# An antibody Fv against a bacteriocin-protection protein

The starting design is an antibody Fv modelled against the strands and N-terminal segment of a bacterial bacteriocin-protection protein.

Target: MQIGETLFVTTREEFRKWLEKNHQTKKEIWLIQYKKATKKPSVKFHDAVEEAMCFGWTESIGFKGLDAERYVTRYTPRKAKSKWSEKNKERARKLIAEGKMTPAGRASLPNGVK

Starting design: VH: QVQLQESGPGLVKPSETLSLTCTVSGFSVSKYGLHWVRQAPGKGLEWLGVIFMGGVTVYNTPFTSRLTISVDTSKNQFSLKLSSVTAADTAVYYCARAFKDGLDHWGQGTLVTVSS VL: EIVLTQSPDFQSVTPKEKVTITCRASQSVFTNLHWYQQKPDQSPKLLIKHASTLESGIPSRFSGSGSGTDFTLTINSLEAEDAATYYCQQSKTLRPTFGQGTKLEIK

Structure prediction before any mutation:
Amino acid sequence: MQIGETLFVTTREEFRKWLEKNHQTKKEIWLIQYKKATKKPSVKFHDAVEEAMCFGWTESIGFKGLDAERYVTRYTPRKAKSKWSEKNKERARKLIAEGKMTPAGRASLPNGVK
Amino acid sequence: QVQLQESGPGLVKPSETLSLTCTVSGFSVSKYGLHWVRQAPGKGLEWLGVIFMGGVTVYNTPFTSRLTISVDTSKNQFSLKLSSVTAADTAVYYCARAFKDGLDHWGQGTLVTVSS
Amino acid sequence: EIVLTQSPDFQSVTPKEKVTITCRASQSVFTNLHWYQQKPDQSPKLLIKHASTLESGIPSRFSGSGSGTDFTLTINSLEAEDAATYYCQQSKTLRPTFGQGTKLEIK
Repeated sequence: MQIGETLFVTTREEFRKWLEKNHQTKKEIWLIQYKKATKKPSVKFHDAVEEAMCFGWTESIGFKGLDAERYVTRYTPRKAKSKWSEKNKERARKLIAEGKMTPAGRASLPNGVK
Repeated sequence: QVQLQESGPGLVKPSETLSLTCTVSGFSVSKYGLHWVRQAPGKGLEWLGVIFMGGVTVYNTPFTSRLTISVDTSKNQFSLKLSSVTAADTAVYYCARAFKDGLDHWGQGTLVTVSS
Repeated sequence: EIVLTQSPDFQSVTPKEKVTITCRASQSVFTNLHWYQQKPDQSPKLLIKHASTLESGIPSRFSGSGSGTDFTLTINSLEAEDAATYYCQQSKTLRPTFGQGTKLEIK
């Protein structure tokens, strides 16, 4: 399958900057990440999930292998009516408490998350 | 011993489809990034596209509407199709394997001429 | 698209001299930059991967350095067989690009 626009960054702060600029106008991004075992600089999977959540985005295609060292994860705006796991609700509460959640992220939260 | 070899017609008429096959040995096509790169006579290297494991493809932007890269795991081959060719598509075409991002093994190259 | 600009385009060099070729990227490619040698009528050959790692079987007179946007390929004591065109290539994105090439001639 042909994939769309890609992004490679080495820190969660760099991915957050991309989201700050693009979360309202872009419809997807394919994040290029190195597998943990390589120990190469790369934004960590869970850190990327958290930064996306802060902007109302979510992984829609997770962990698509490219080769021995790399995978891609597709991030898109979270759909209305998507089901929230208790783990993700707790993650959202943590991000709110840390002051990282943006207005777009808060607008995407399920009822009962504060 | 890692080897790649391009094969296909050396002459293609304008507006037709250029079709090439890369036959590999010493590794499995399903485990590496597999690239096509071309070089017009007297010019530099131009990357065309890649196919990764699981069938993920990425094409160079000018070619996204004309280029198809595919793999045949049973024959240990991958292929290039470039539709609607013109004289500007005349080049030596290389297949290459990526290992840890570098293109560490290349085919010998095959000249394809687009001419009436 | 990430544009790689090499310098010089062409250089006539004397054997045993030190030769330096540069590659400048239009944006940071971190250390995801590779160098290739192409002799006349031959396929490209990988020399240096990830800015500075010498590929197996490549003579130690070749070395690479740099990160971010500025990269250098060095040939410490040029030999006649090093007459070739040299290309840099970035792999930061899944759409690699090549520099325009640097042709070295002996004399």

Residues are numbered sequentially along each chain. In CDR-H2, heavy-chain M53, G55 and T57 form backbone hydrogen bonds with target L66, M1 and I3, while F52 and V56 add nonpolar contact. Heavy-chain D101 forms a salt bridge with target R70 but lies near the like-charged D67. Light-chain F30 rests on target F8 and T10, and light-chain L94 on target T6, I32 and L66.

All structures and effects on binding here are a prediction model's estimates, presumably reasonable but not measured.

## Step 1: heavy-chain T57V and D101E, light-chain S91W and L94W

This four-mutation variant is predicted to bind far less strongly than the start. It has no reliable placement, so its contacts cannot be read. Two tryptophans may overcrowd CDR-L3, but no mutation can be blamed alone.

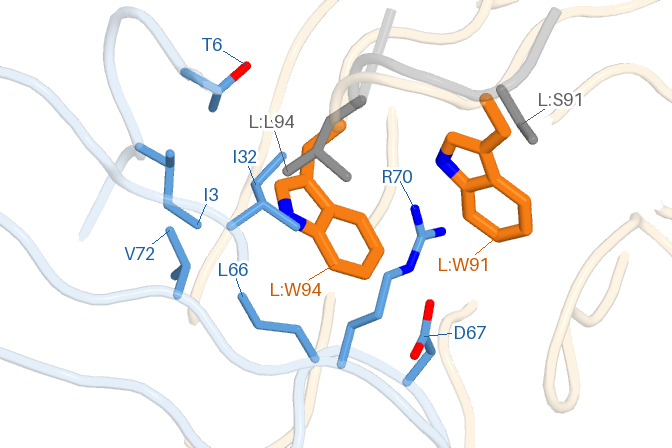
Light-chain L94W and S91W are shown near target T6, I32 and R70, with old side chains gray, new ones orange and target residues blue. Dashes in these pictures mark polar contacts in a single prediction; the description keeps to bonds found in a majority of the models.

## Step 2: heavy-chain G54H, V56Y, K100N and D101F

After these mutations, the binder is expected to hold far more loosely than the start, and its position becomes uncertain. Phenylalanine cannot keep the salt bridge to target R70, and two new rings near target K64 may also interfere.

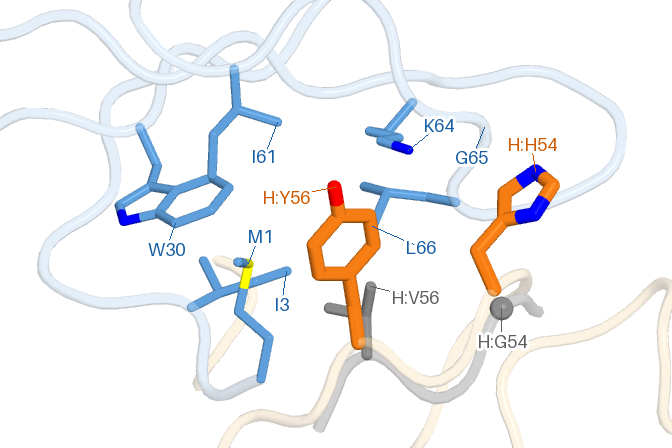
Heavy-chain V56Y and G54H appear with target I3, K64 and L66.

## Step 3: heavy-chain F52I

For F52I, predicted binding is far lower, so the start remains the best design so far. The original ring lies against target L66, whereas the variant finds no dependable pose. Isoleucine is also hydrophobic, which suggests that the ring's size or flat shape matters.

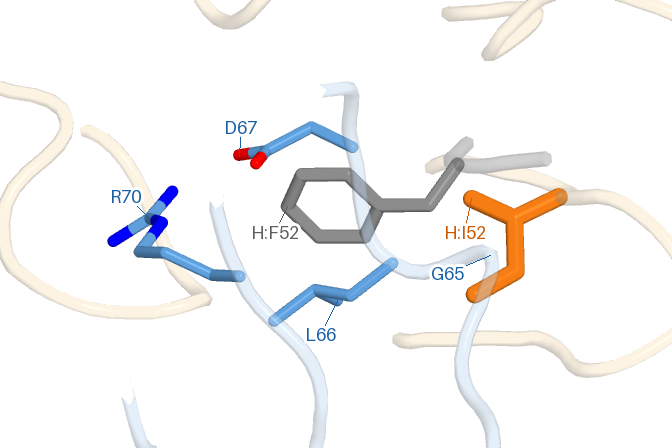
Heavy-chain F52I is drawn beside target G65, L66 and D67.

## Step 4: heavy-chain M53L, V56I and T57N, light-chain L94F

This variant is modelled as binding far less strongly than the start. All four original residues touch the target, heavy-chain M53 and T57 through backbone bonds. With no trustworthy complex to inspect, the cause stays open.

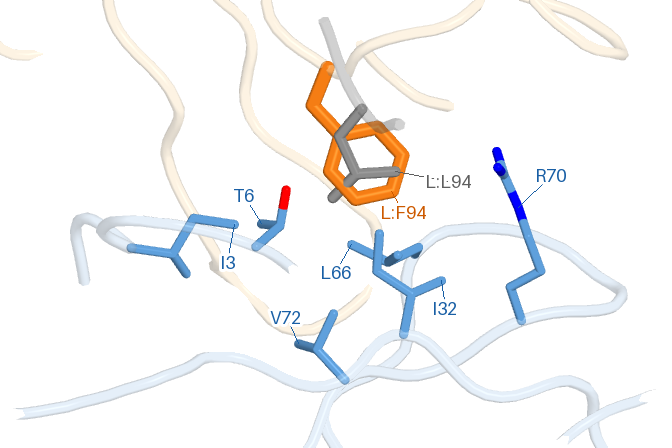
Light-chain L94F is shown with target T6, I32 and L66.

## Step 5: heavy-chain G33P

After G33P, the binder is predicted to bind far tighter, and this becomes the best design so far. Glycine makes no lasting contact, while proline sits against target D67. Its ring also restricts the backbone and may hold CDR-H1 in a suitable shape. The gain comes despite lost contacts, including heavy-chain V56 with target L66 and light-chain L94 with target T6.

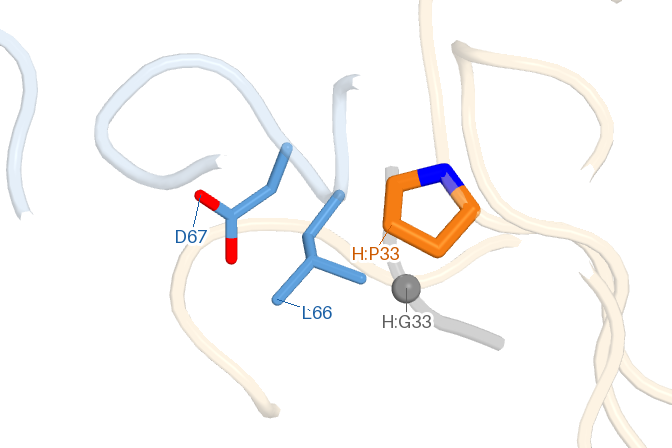
Heavy-chain G33P appears beside target L66 and D67.

## Step 6: heavy-chain V56L, V58A and D101Q, light-chain F30Y

For this set, computed binding is higher than with G33P alone, and all four mutations carry forward. Heavy-chain L56 keeps valine's contacts with target I3 and K64 and also reaches M1 and W30, although heavy-chain A58 lets go of I3. Heavy-chain Q101 trades the salt bridge for packing against target R70 and a hydrogen bond to Y34, presumably easing repulsion from D67.

Light-chain F30 has no stable contact in the G33P design, whereas tyrosine lies on target F8 and T10 and hydrogen-bonds to E14. The contributions cannot be separated.

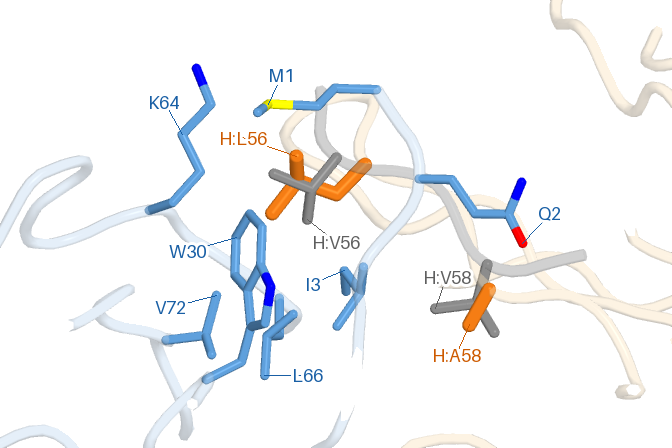
Heavy-chain V56L and V58A are drawn with target M1, I3, W30 and K64.

## Step 7: heavy-chain L56I and K100A, light-chain Y30H and L94G

The resulting variant is expected to bind far less strongly than the step 6 design. Light-chain G94 gives up most of leucine's packing, and light-chain H30 keeps target F8 but loses T10 and E14. Heavy-chain I56 no longer reaches target K64, and heavy-chain M53 parts from target L66. New hydrogen bonds to target Y34 and R70 apparently do not compensate.

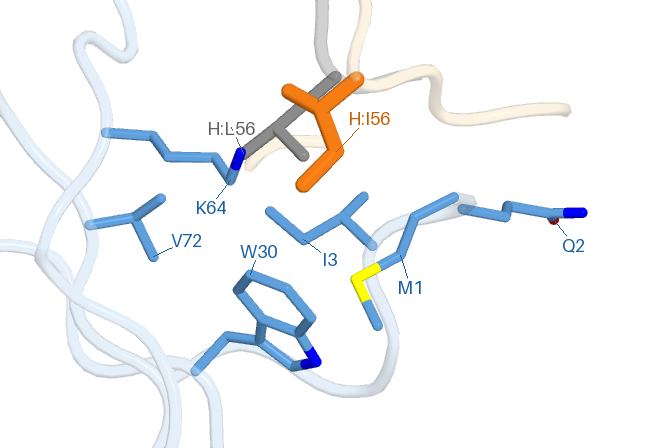
Heavy-chain L56I is shown near target M1, I3, W30 and K64.

## Step 8: heavy-chain F52Q, M53H, L56Y and T57F

After these CDR-H2 mutations, the modelled grip is far looser than that of the best design so far. Heavy-chain Q52 only grazes target L66, heavy-chain H53 loses methionine's packing and backbone bond, and heavy-chain Y56 retains only target I3. Heavy-chain F57 preserves its backbone pairing, so the damage plausibly comes from the rest of the loop.

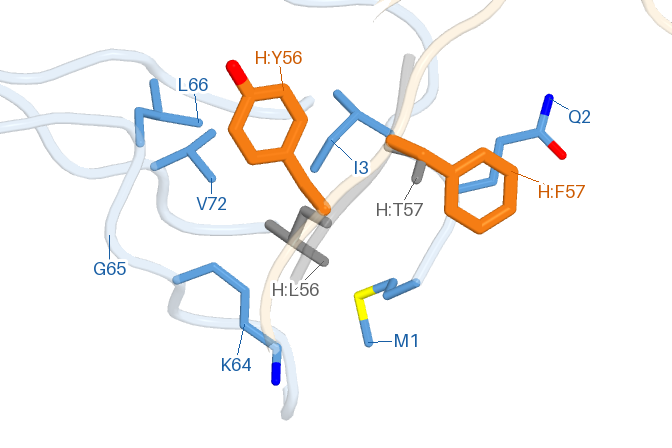
Heavy-chain L56Y and T57F appear with target M1, Q2 and I3.

## Step 9: light-chain Y30R, S91G, L94I and R95K

For these mutations, predicted binding is about steady, and they are not kept. Light-chain R30 loses tyrosine's contacts, I94 retains only target T6 and I32, and light-chain K95 lacks arginine's bonds to the backbone of target I3 and G4. Small heavy-chain gains at target D67 and A68 do not clearly explain why the losses cost so little.

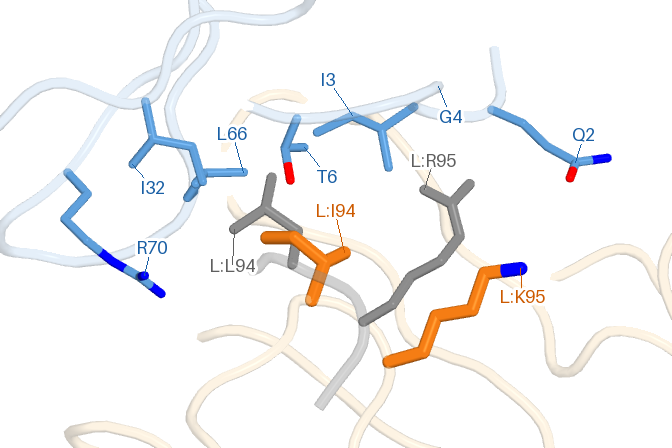
Light-chain L94I and R95K are drawn beside target I3, G4, T6 and I32.

## Step 10: heavy-chain P33K

The P33K variant is predicted to bind less strongly, so proline stays. Lysine might seem a partner for target D67, but it loses the packing there and ends up near the positive target R70. Repulsion is a plausible cause, together with heavy-chain Q101 losing its hold on target Y34 and R70.

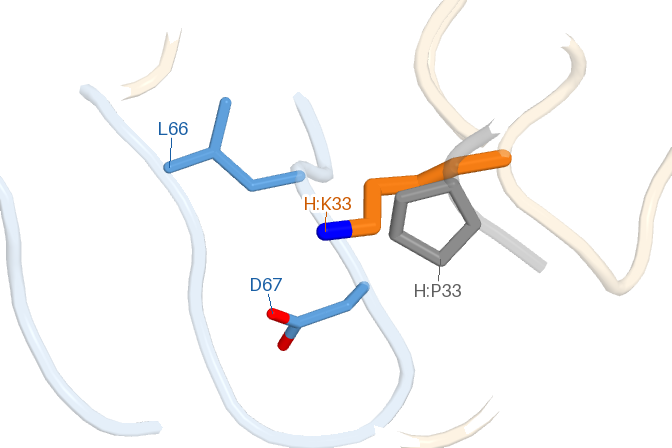
Heavy-chain P33K is shown with target L66 and D67.

## Step 11: heavy-chain L56M and Q101G, light-chain S91R and L94D

After this combination, the binder is expected to bind far more loosely than the step 6 design. No convincing pose emerges. Glycine removes the side chain that meets target Y34 and R70, and aspartate puts charge at a largely nonpolar contact; either could contribute.

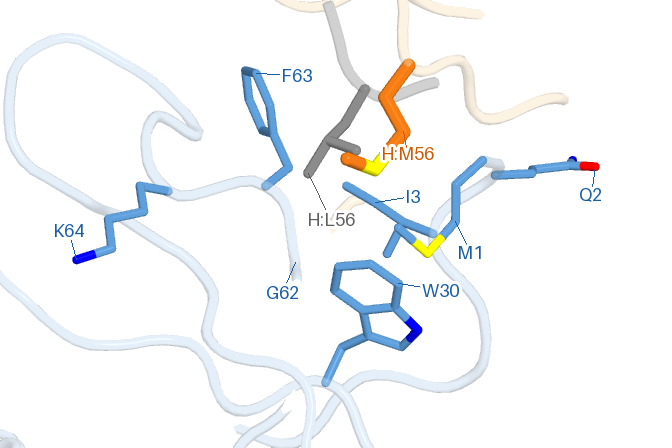
Heavy-chain L56M appears near target M1, I3, W30 and K64.

## Step 12: heavy-chain M53I

For M53I, computed binding is essentially unchanged, and the step 6 design stands. Isoleucine keeps the backbone bond to target L66 and the packing against L66 and D67, and adds G65. Either side chain seems able to support this backbone pairing.

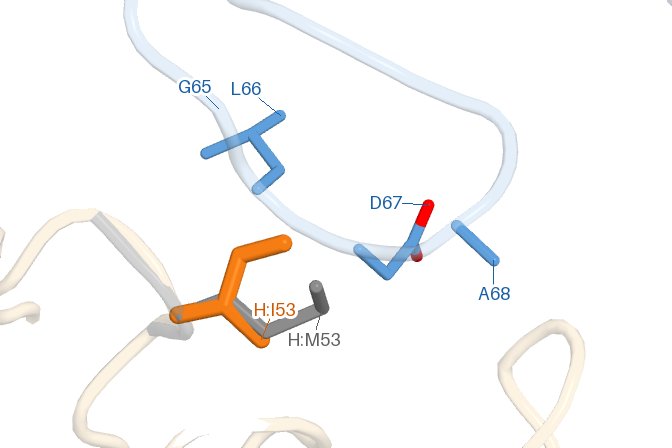
Heavy-chain M53I is drawn with target G65, L66 and D67.

## Step 13: heavy-chain L56M, T57I and A58W, light-chain L94D

This variant is modelled as binding far less strongly than the best design so far. Heavy-chain M56 keeps leucine's partners, I57 keeps the backbone pairing, and W58 gains target I3 and T6. Light-chain D94, however, exchanges its packing for a salt bridge with target R70, and light-chain R95 loses its bonds to the target backbone. A salt bridge may be poor compensation for nonpolar contact, though L94D is not tested alone.

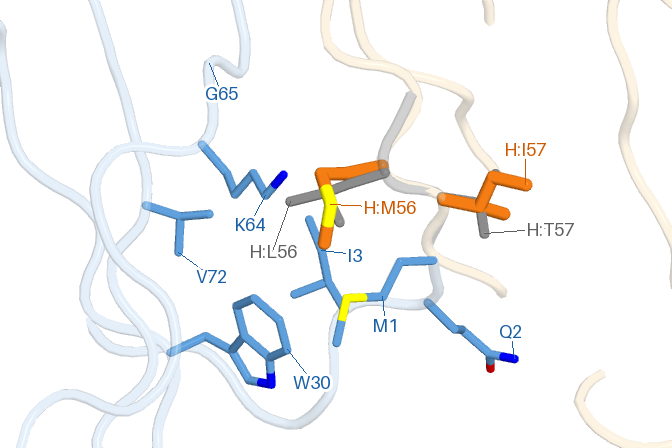
Heavy-chain L56M and T57I are shown beside target M1, I3 and W30.

## Step 14: heavy-chain P33Y, T57I and Q101Y, light-chain R95Q

After these mutations, the predicted hold is far looser than in the step 6 design, with no well-defined complex. Losing the proline may matter, given steps 5 and 10, but there are no contacts to confirm it.

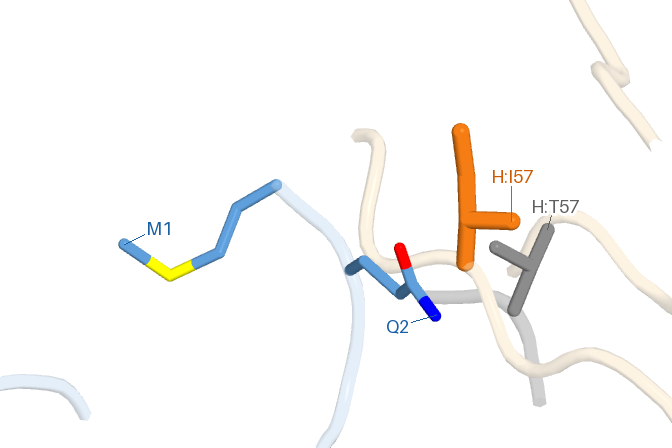
Heavy-chain T57I appears with target M1 and Q2.

## Step 15: heavy-chain M53I and G54S, light-chain N32F and T93N

For this set, predicted binding is higher than in the step 6 design, and all four mutations are kept. Heavy-chain S54 retains glycine's backbone bond with target G65, adds a side-chain bond to that backbone, and rests against K64 and G65. Light-chain F32 lies against target F8 and Y34, aromatic residues that asparagine hardly reaches, while light-chain K92 leaves F8.

Light-chain N93 remains peripheral, and M53I alone is neutral in step 12. The serine and phenylalanine are therefore the likelier contributors, although neither is isolated.

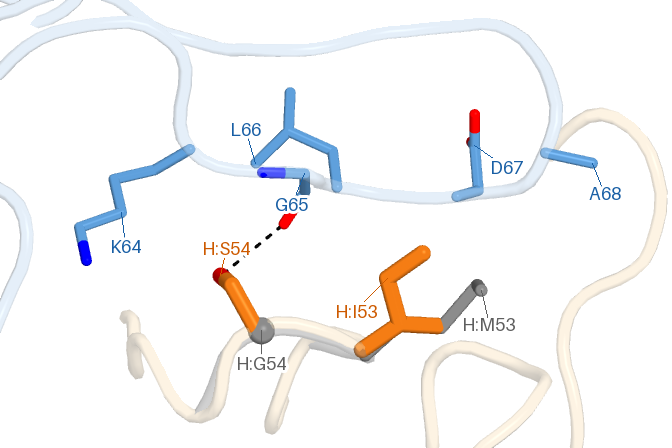
Heavy-chain M53I and G54S are drawn with target K64, G65, L66 and D67.

## The final design

The step 15 design is the best overall and is predicted to bind far more strongly than the start. It carries heavy-chain G33P, M53I, G54S, V56L, V58A and D101Q, with light-chain F30Y, N32F and T93N.

Final design: VH: QVQLQESGPGLVKPSETLSLTCTVSGFSVSKYPLHWVRQAPGKGLEWLGVIFISGLTAYNTPFTSRLTISVDTSKNQFSLKLSSVTAADTAVYYCARAFKQGLDHWGQGTLVTVSS VL: EIVLTQSPDFQSVTPKEKVTITCRASQSVYTFLHWYQQKPDQSPKLLIKHASTLESGIPSRFSGSGSGTDFTLTINSLEAEDAATYYCQQSKNLRPTFGQGTKLEIK

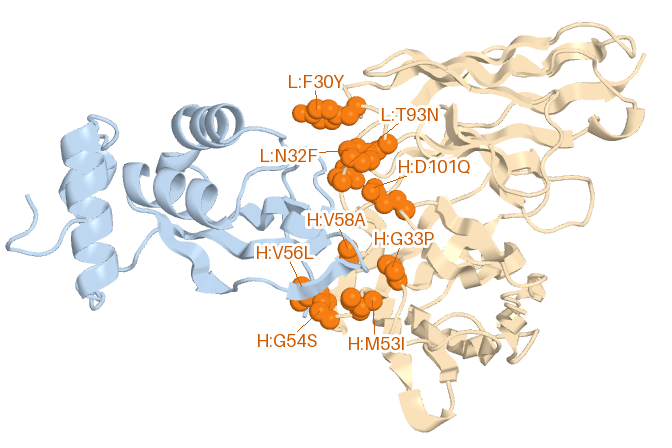
The final complex shows the target in pale blue and the binder in pale orange, with side chains that differ from the start as orange spheres.

## What this target wants from a binder

The predictions favor a CDR-H2 whose backbone pairs with target M1, I3, G65 and L66. On the heavy chain, that goes with phenylalanine at 52, methionine or isoleucine at 53, a small serine at 54, leucine at 56 and threonine at 57. Near target D67 and R70, they favor uncharged heavy-chain residues: proline at 33 and glutamine at 101. Single mutations make the case strongest for positions 33 and 52.

On the light chain, they favor aromatic rings at 30 and 32 over target F8, and leucine or isoleucine at 94 against target T6 and I32. The contacts of light-chain Y30 and R95 appear more negotiable.

The predictions argue against replacing heavy-chain F52 or P33. Less certainly, since the evidence comes from combined mutations, they also disfavor tyrosine at heavy-chain 56 and glycine, aspartate or an aromatic ring at light-chain 94.